The surface covered by this minibinder lay across several helices and loops of a DUF4398 domain-containing protein from Pseudomonadota. It combined tyrosine rings and small nonpolar side chains with exposed backbone groups and scattered charges. All structures and binding effects described here were computed, not measured.

Target sequence, possibly one domain of the full protein: MSLDYRKECMMNPDVNGTPTYELAETGKHDLASMLACCAAEADSYWRQAEGERQCAAPYYFERAAILLRKAKDYSGEIDICERWKAIANDYKRQPMVKARQAALVHKGPRAEAILARLKKAKELVRKEKVARVKQAR

Starting binder: MDILNFSPEELKKLFEEYKRFKSLAIIILLQLSYVEPEKINEFIEKLEEVGTEDSIKMAKIIKLYFPTYND

Predicted structure:
């Protein structure tokens, strides 16, 4: 077995024995499934050796954010978007990314959508706080 | 290397020799990073047309990183 096969297994995480990429379509409308995929992707990312990290897939973070917004759980949306942001900030510092030898996943359209959602979700939390204060008076 | 012009046989050989599918997806995205999103979508459509287990797996993985037109 080569070292590359071990890295591939770590980079294709699973949820209860099912690879996350298989759950992308079948679970895309189920918040628990998408959050589980986010957790698996983040765990797989951070377990990689520093300086050799391939980026986590942004899809699940974007899907979870969409579902959390629909449920009006803006604090949850902030949390999941910030988990992606932490990964993206670390990934951009990996030597292969700085050397332009890996895709700029942190600048791609899914990454941009997640950051835009983060900004909007923070605004919605602030509006929700104002409404609660006003209602309590 | 013009991966959009690869034959089904050339793609089969590529996947047999390079078994790190997520890493390969990132390399392919790098090779397409200077192009419009339609080139990425063209490659996804080509992979789905080829229809082998490996081509379908690669298409699923690339979609996790880049949206399709229907996304």
């Amino acid at each position: 077995m080569s070292l590359d096969y071990r890295k591939e297994c770590m980079m294709n995480p699973d949820v209860n024995g099912t690879p996350t990429y298989e759950l992308a379509e079948t679970g895309k409308h189920d918040l628990a499934s998408m959050l589980a995929c986010c957790a698996a992707e983040a765990d797989s990312y951070w377990r990689q050796a520093e300086g050799e990290r391939q980026c986590a897939a942004p899809y699940y973070f974007e899907r979870a954010a969409i579902l959390l917004r629909k449920a009006k759980d803006y604090s949850g949306e902030i949390d999941i978007c910030e988990r992606w942001k932490a990964i993206a900030n670390d990934y951009k510092r990996q030597p292969m990314v700085k050397a332009r030898q890996a895709a700029l996943v942190h600048k791609g359209p899914r990454a941009e959508a997640i950051l835009a959602r983060l900004k909007k979700a923070k605004e919605l939390v602030r509006k929700e706080k104002v409404a609660r204060v006003k209602q309590a008076r | 290397m013009d991966i959009l012009n690869f034959s089904p046989e050339e793609l089969k050989k590529l996947f047999e020799e390079y078994k790190r599918f997520k890493s390969l997806a990132i390399i392919i995205l790098l090779q397409l990073s200077y192009v419009e999103p339609e080139k990425i979508n063209e490659f996804i459509e080509k992979l789905e047309e080829v229809g082998t287990e490996d081509s379908i797996k690669m298409a699923k993985i690339i979609k996790l990183y880049f949206p399709t037109y229907n996304d």

At the outset, the binder's second helix lay against target M11, Q54 and the loop from R100 to A103. Its fourth helix covered target Y21 and the stretch from C55 to Y60, and its tail reached target P109 and R110. Each variant made one substitution in the incumbent, the best design up to that point, and was compared with it.

## Variant 1: position 66

Changing F to V at position 66, in the binder's tail, was predicted to diminish binding. The ring had rested on target P109, whereas valine made only a backbone hydrogen bond to target R110. The pose also shifted: binder I27 and L30 found new contacts, but the salt bridge from binder K22 to target E41 was lost, as was packing on target Q54 and Q101. The cost may therefore have been spread across the interface.

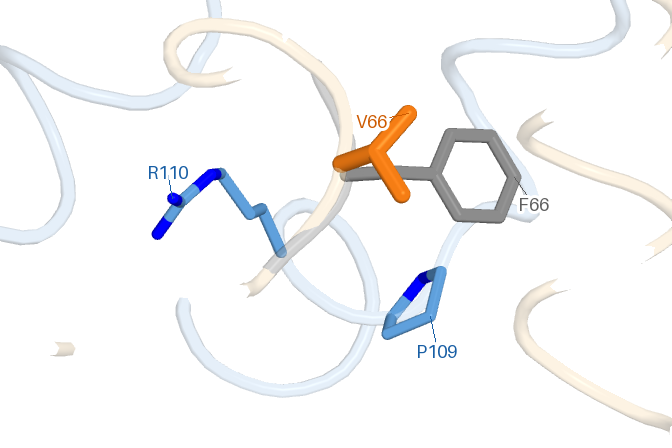
F to V at position 66 near target P109 and R110, with the old side chain in gray, the new one in orange and target residues in blue. Here and below, any dashes link polar atoms that lie close in one sampled model; the description keeps to bonds found in a majority of the models.

## Variant 2: position 64

With L to K at position 64, in the fourth helix, predicted affinity fell sharply. Leucine had nestled among target Y21, A57, Y59 and Y60, its backbone hydrogen-bonded to Y59 and R110. The lysine variant could not be placed on the target with confidence, so its contacts were unknown. A charge was probably hard to accommodate in such nonpolar surroundings.

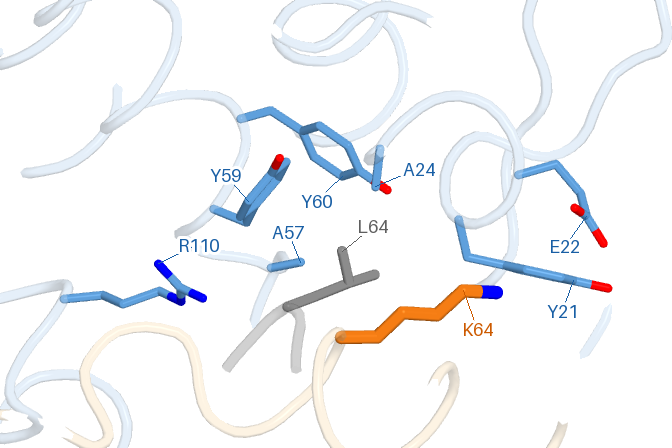
L to K at position 64, laid onto the earlier design's pose, with target Y21, A57, Y59 and Y60.

## Variant 3: position 26

The substitution I to K at position 26, in the second helix, was predicted to boost binding, and this variant became the incumbent. Isoleucine had touched target Q54, A102 and A103; lysine kept only Q54. Further along, binder S33 began to pack on target L104 and hydrogen-bond to its backbone. Binder F66 traded target P109 for a backbone hydrogen bond to R110, and binder K22 lost its salt bridge to target E41. Since lysine gained no partner itself, the benefit may have come from the way the helix settled against the target loop.

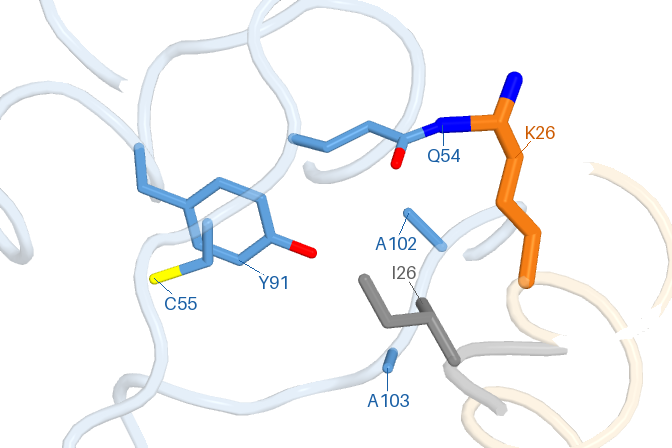
I to K at position 26, with target Q54, A102 and A103.

## Variant 4: position 57

Predicted affinity was essentially unchanged by K to R at position 57, in the fourth helix. Arginine preserved the packing on target Y21 and added a hydrogen bond to it, while binder K22 picked up target C9 and M10. A hydrogen bond must displace bonds to water, which may explain the lack of net gain. The incumbent kept its lysine.

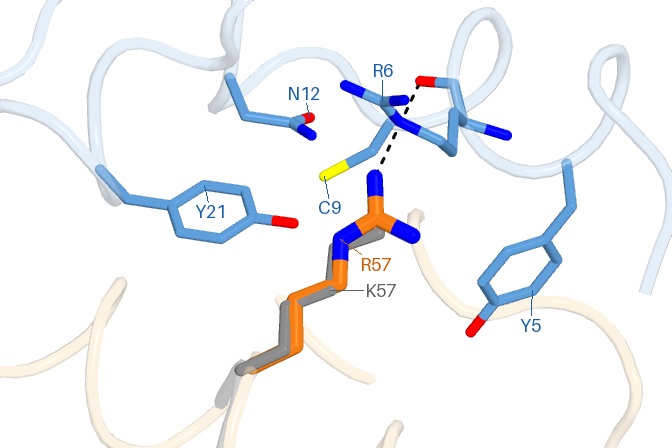
K to R at position 57, with target Y21, C9 and N12.

## Variant 5: position 22

A variant with K to S at position 22, in the second helix, was predicted to bind better and took over as incumbent, carrying K26 with it. Lysine had by then been lying against target E8 and M11, with a backbone hydrogen bond to E8. Serine retained just that bond. Lost packing does not account for a gain, though a short side chain may have avoided the cost of confining a long, flexible one.

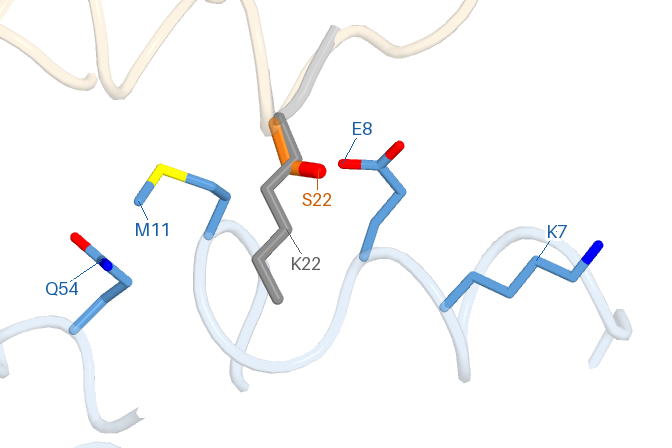
K to S at position 22, with target K7, E8 and M11.

## Variant 6: position 69

Replacing Y with K at position 69 left predicted binding about where it was. Neither residue at this point in the tail made lasting contact with the target, consistent with the tolerance for so different a side chain. The substitution was not kept.

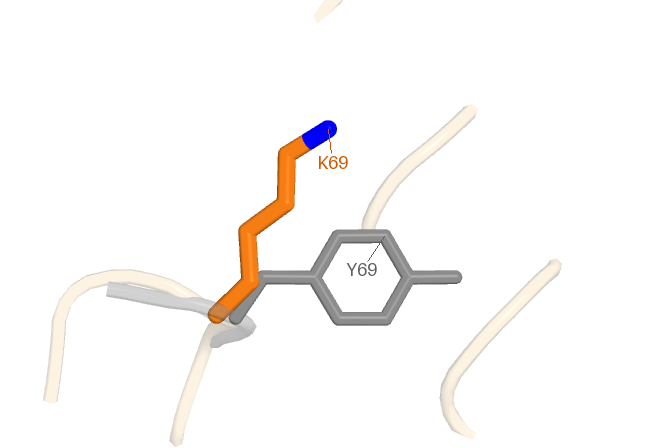
Y to K at position 69, with no target residue near enough to be drawn.

## Variant 7: position 64

The variant with L to V at position 64 scored level with the incumbent. The shorter valine no longer reached target Y21, but it still packed on A57, Y59 and Y60 and kept the backbone hydrogen bond with Y59. Binder K60 also gained packing on target E22. A smaller aliphatic group apparently sufficed, though leucine stayed.

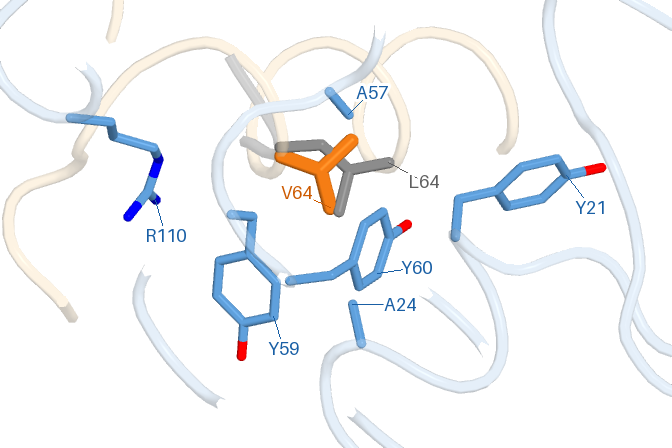
L to V at position 64, with target Y21, A57, Y59 and Y60.

## Variant 8: position 32

Trimming L to A at position 32 had little effect on predicted affinity. Although it belonged to the second helix, this residue did not steadily engage the target in either form, so there was no interface packing to lose. The incumbent stood.

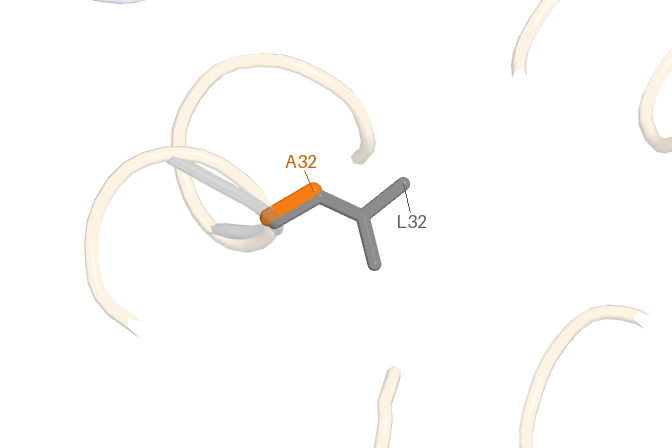
L to A at position 32, with no target residue close enough to appear.

## Variant 9: position 20

Exchanging R for K at position 20, in the loop before the second helix, was neutral for predicted binding. Both side chains only grazed target E8 and both were positive, so little changed at this edge of the interface. Arginine remained.

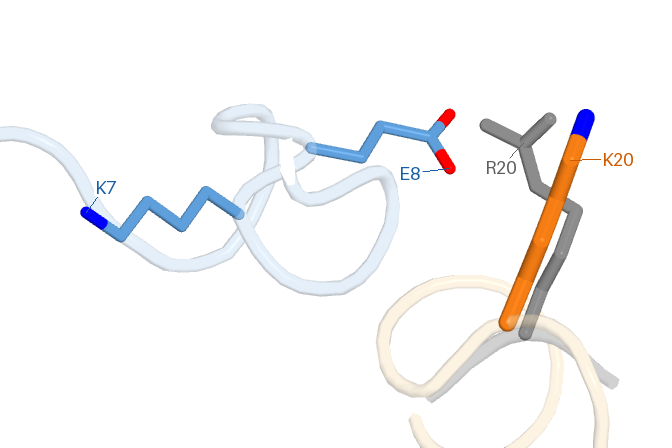
R to K at position 20, with target K7 and E8.

## Variant 10: position 58

With M to L at position 58, the design scored about the same as the incumbent and was set aside. One nonpolar residue replaced another in the fourth helix, and neither held a persistent contact with the target.

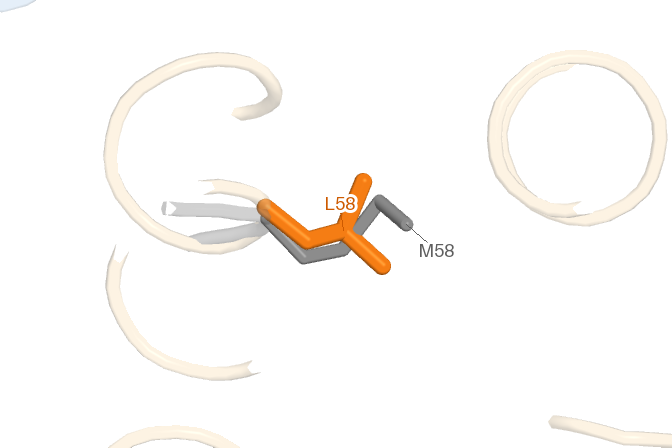
M to L at position 58, with no target residue within drawing range.

## Variant 11: position 66

Predicted affinity was far lower after F to M at position 66. The backbone hydrogen bond to target R110 survived, but binder L64 lost its packing on target A57, and binder P67 came away from R110. The ring may have helped position its neighbours in a way that flexible methionine could not, although these modest changes did not fully explain so large a drop.

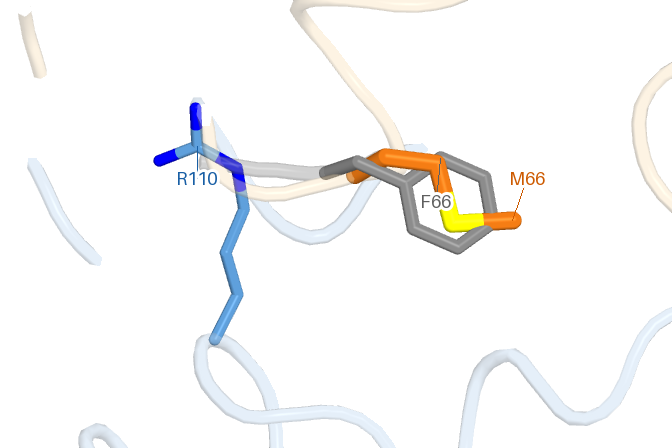
F to M at position 66, with target R110.

## Variant 12: position 65

Going from Y to F at position 65, at the end of the fourth helix, made no clear difference to predicted binding. Removing the hydroxyl removed a hydrogen bond to the backbone of target C55, while the ring still covered target A56, A57, P58 and V105. The hydroxyl thus appeared dispensable, but the incumbent retained tyrosine.

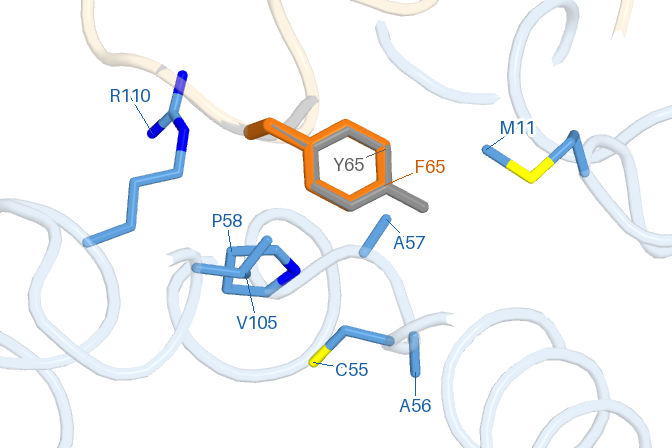
Y to F at position 65, with target C55, A56, A57, P58 and V105.

## Variant 13: position 61

The variant carrying I to R at position 61, in the fourth helix, was predicted to bind worse. Arginine packed on target Y21 as isoleucine had, and added a salt bridge with target E41 and a hydrogen bond to the backbone of target M11. These additions did not explain the decline. Stripping water from the charged group may have cost more than the new bonds returned.

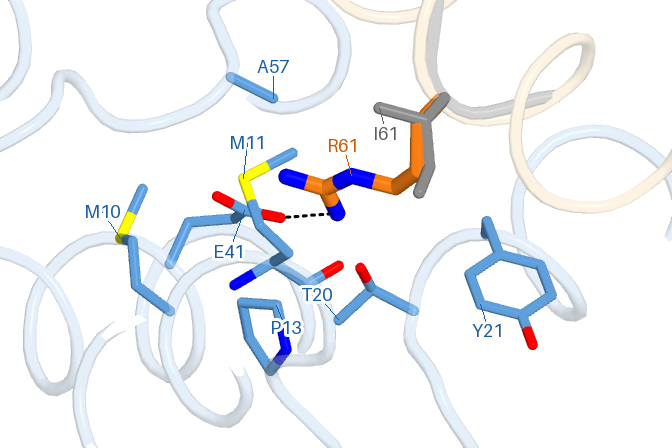
I to R at position 61, with target M11, Y21 and E41.

## Variant 14: position 71

Predicted affinity fell with D to A at position 71, the binder's C-terminal residue. Aspartate had formed a salt bridge with target R110, whereas alanine had no stable partner. New packing between binder R20 and target D4, and a salt bridge between binder K57 and target E8, did not make up the difference. The charge pair probably helped secure the tail.

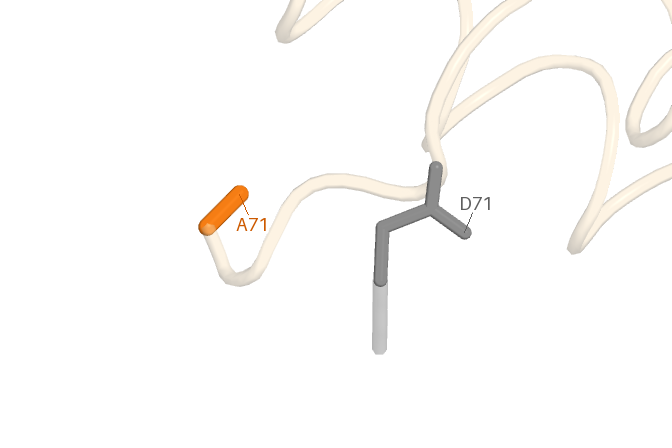
D to A at position 71, the old binder laid onto the new pose, with no target residue near enough to be drawn.

## Variant 15: position 29

Enlarging L to F at position 29, in the second helix, gave a variant that scored below the incumbent. Leucine had only brushed target M11 and A103. Phenylalanine packed on M11, as did binder F21, and binder Y65 gained a hydrogen bond to the backbone of target A57. However, binder S33 lost its packing on target L104, and binder P67 on target R110. The ring may have won local contact by unsettling the fit elsewhere.

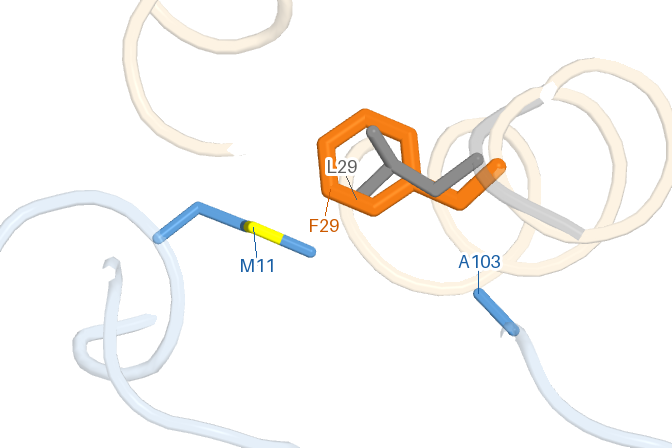
L to F at position 29, with target M11 and A103.

## Variant 16: position 64

The substitution L to F at position 64 was predicted to diminish binding greatly. Phenylalanine kept target Y21, Y59 and Y60 and the backbone hydrogen bond, but touched A24 in place of A57. Binder K60 switched its salt bridge from target E22 to E25. The contacts alone did not account for the size of the loss; a broad, rigid ring may have fitted poorly between the tyrosines.

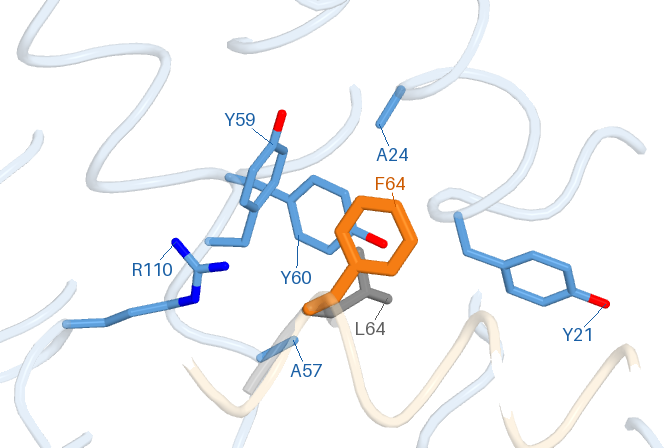
L to F at position 64, with target Y21, A24, A57, Y59 and Y60.

## Variant 17: position 66

Predicted binding held steady with F to Y at position 66, and the incumbent was unchanged. Tyrosine made the same backbone hydrogen bond to target R110. Valine and methionine had made it too, so that bond could not distinguish them. The aromatic ring was what the tolerated residues shared, which suggested a role in shaping the tail.

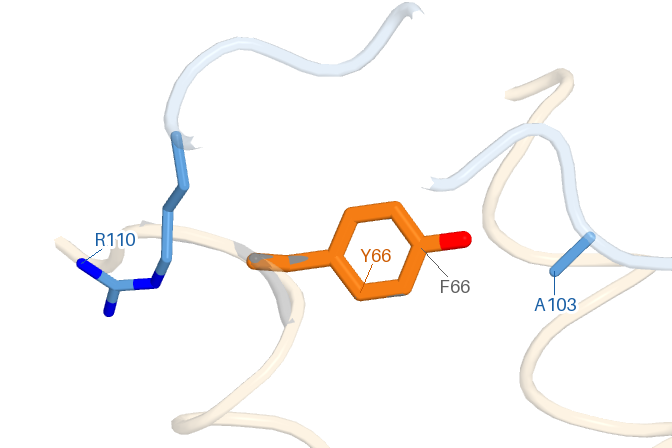
F to Y at position 66, with target A103 and R110.

## Variant 18: position 64

A variant with L to M at position 64 scored on a par with the incumbent and did not displace it. Like phenylalanine, methionine packed on target Y21, A24, Y59 and Y60 and kept the backbone hydrogen bond, while binder K60 paired with target E25. Such similar contacts with such different outcomes pointed to shape: a slender, flexible chain could presumably adapt where a ring could not.

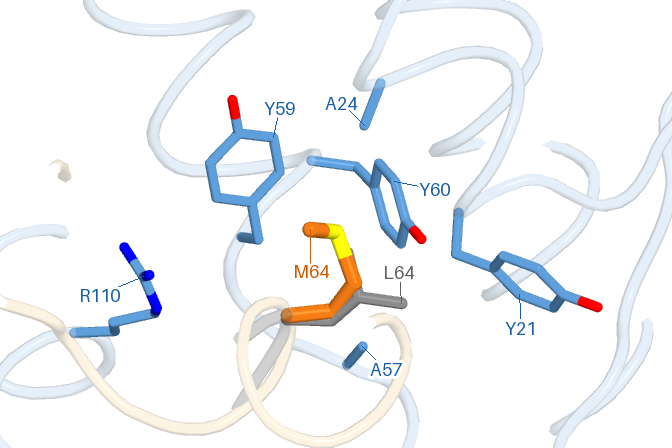
L to M at position 64, with target Y21, A24, A57, Y59 and Y60.

## The resulting design and its target

The best design combined I to K at position 26 with K to S at position 22. It was predicted to bind far better than the starting binder, and its interface was modelled with confidence.

Final binder: MDILNFSPEELKKLFEEYKRFSSLAKIILLQLSYVEPEKINEFIEKLEEVGTEDSIKMAKIIKLYFPTYND

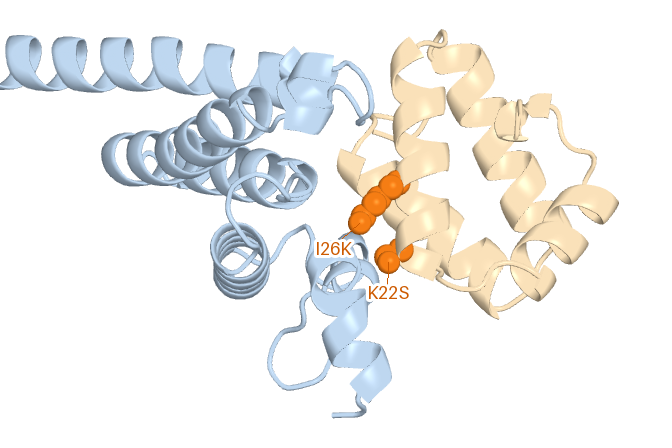
The whole final complex, with the target in pale blue, the binder in pale orange and the side chains that differ from the start as orange spheres.

At the tyrosine-lined hollow formed by target Y21, A57, Y59 and Y60, the predictions favored an uncharged, nonaromatic side chain at binder position 64: leucine, valine or methionine. Beside it, they favored isoleucine over arginine at 61, and accepted either lysine or arginine at 57 against target Y21. Either tyrosine or phenylalanine served at 65, over target A56 to P58 and V105. Around target R110, they favored an aromatic residue at binder position 66 and an acidic one at 71.

Along the second helix, the predictions favored serine over lysine at 22, lysine over isoleucine at 26 and leucine over phenylalanine at 29. Binder L30, S33 and Y34 held the target loop from R100 to L104, though none was itself varied. Positions 20, 32, 58 and 69 were indifferent to the substitutions tried. The changes to avoid, by these predictions, were lysine or a ring at 64, loss of the ring at 66 or the acid at 71, and larger side chains at 29 or 61, even when they added contacts.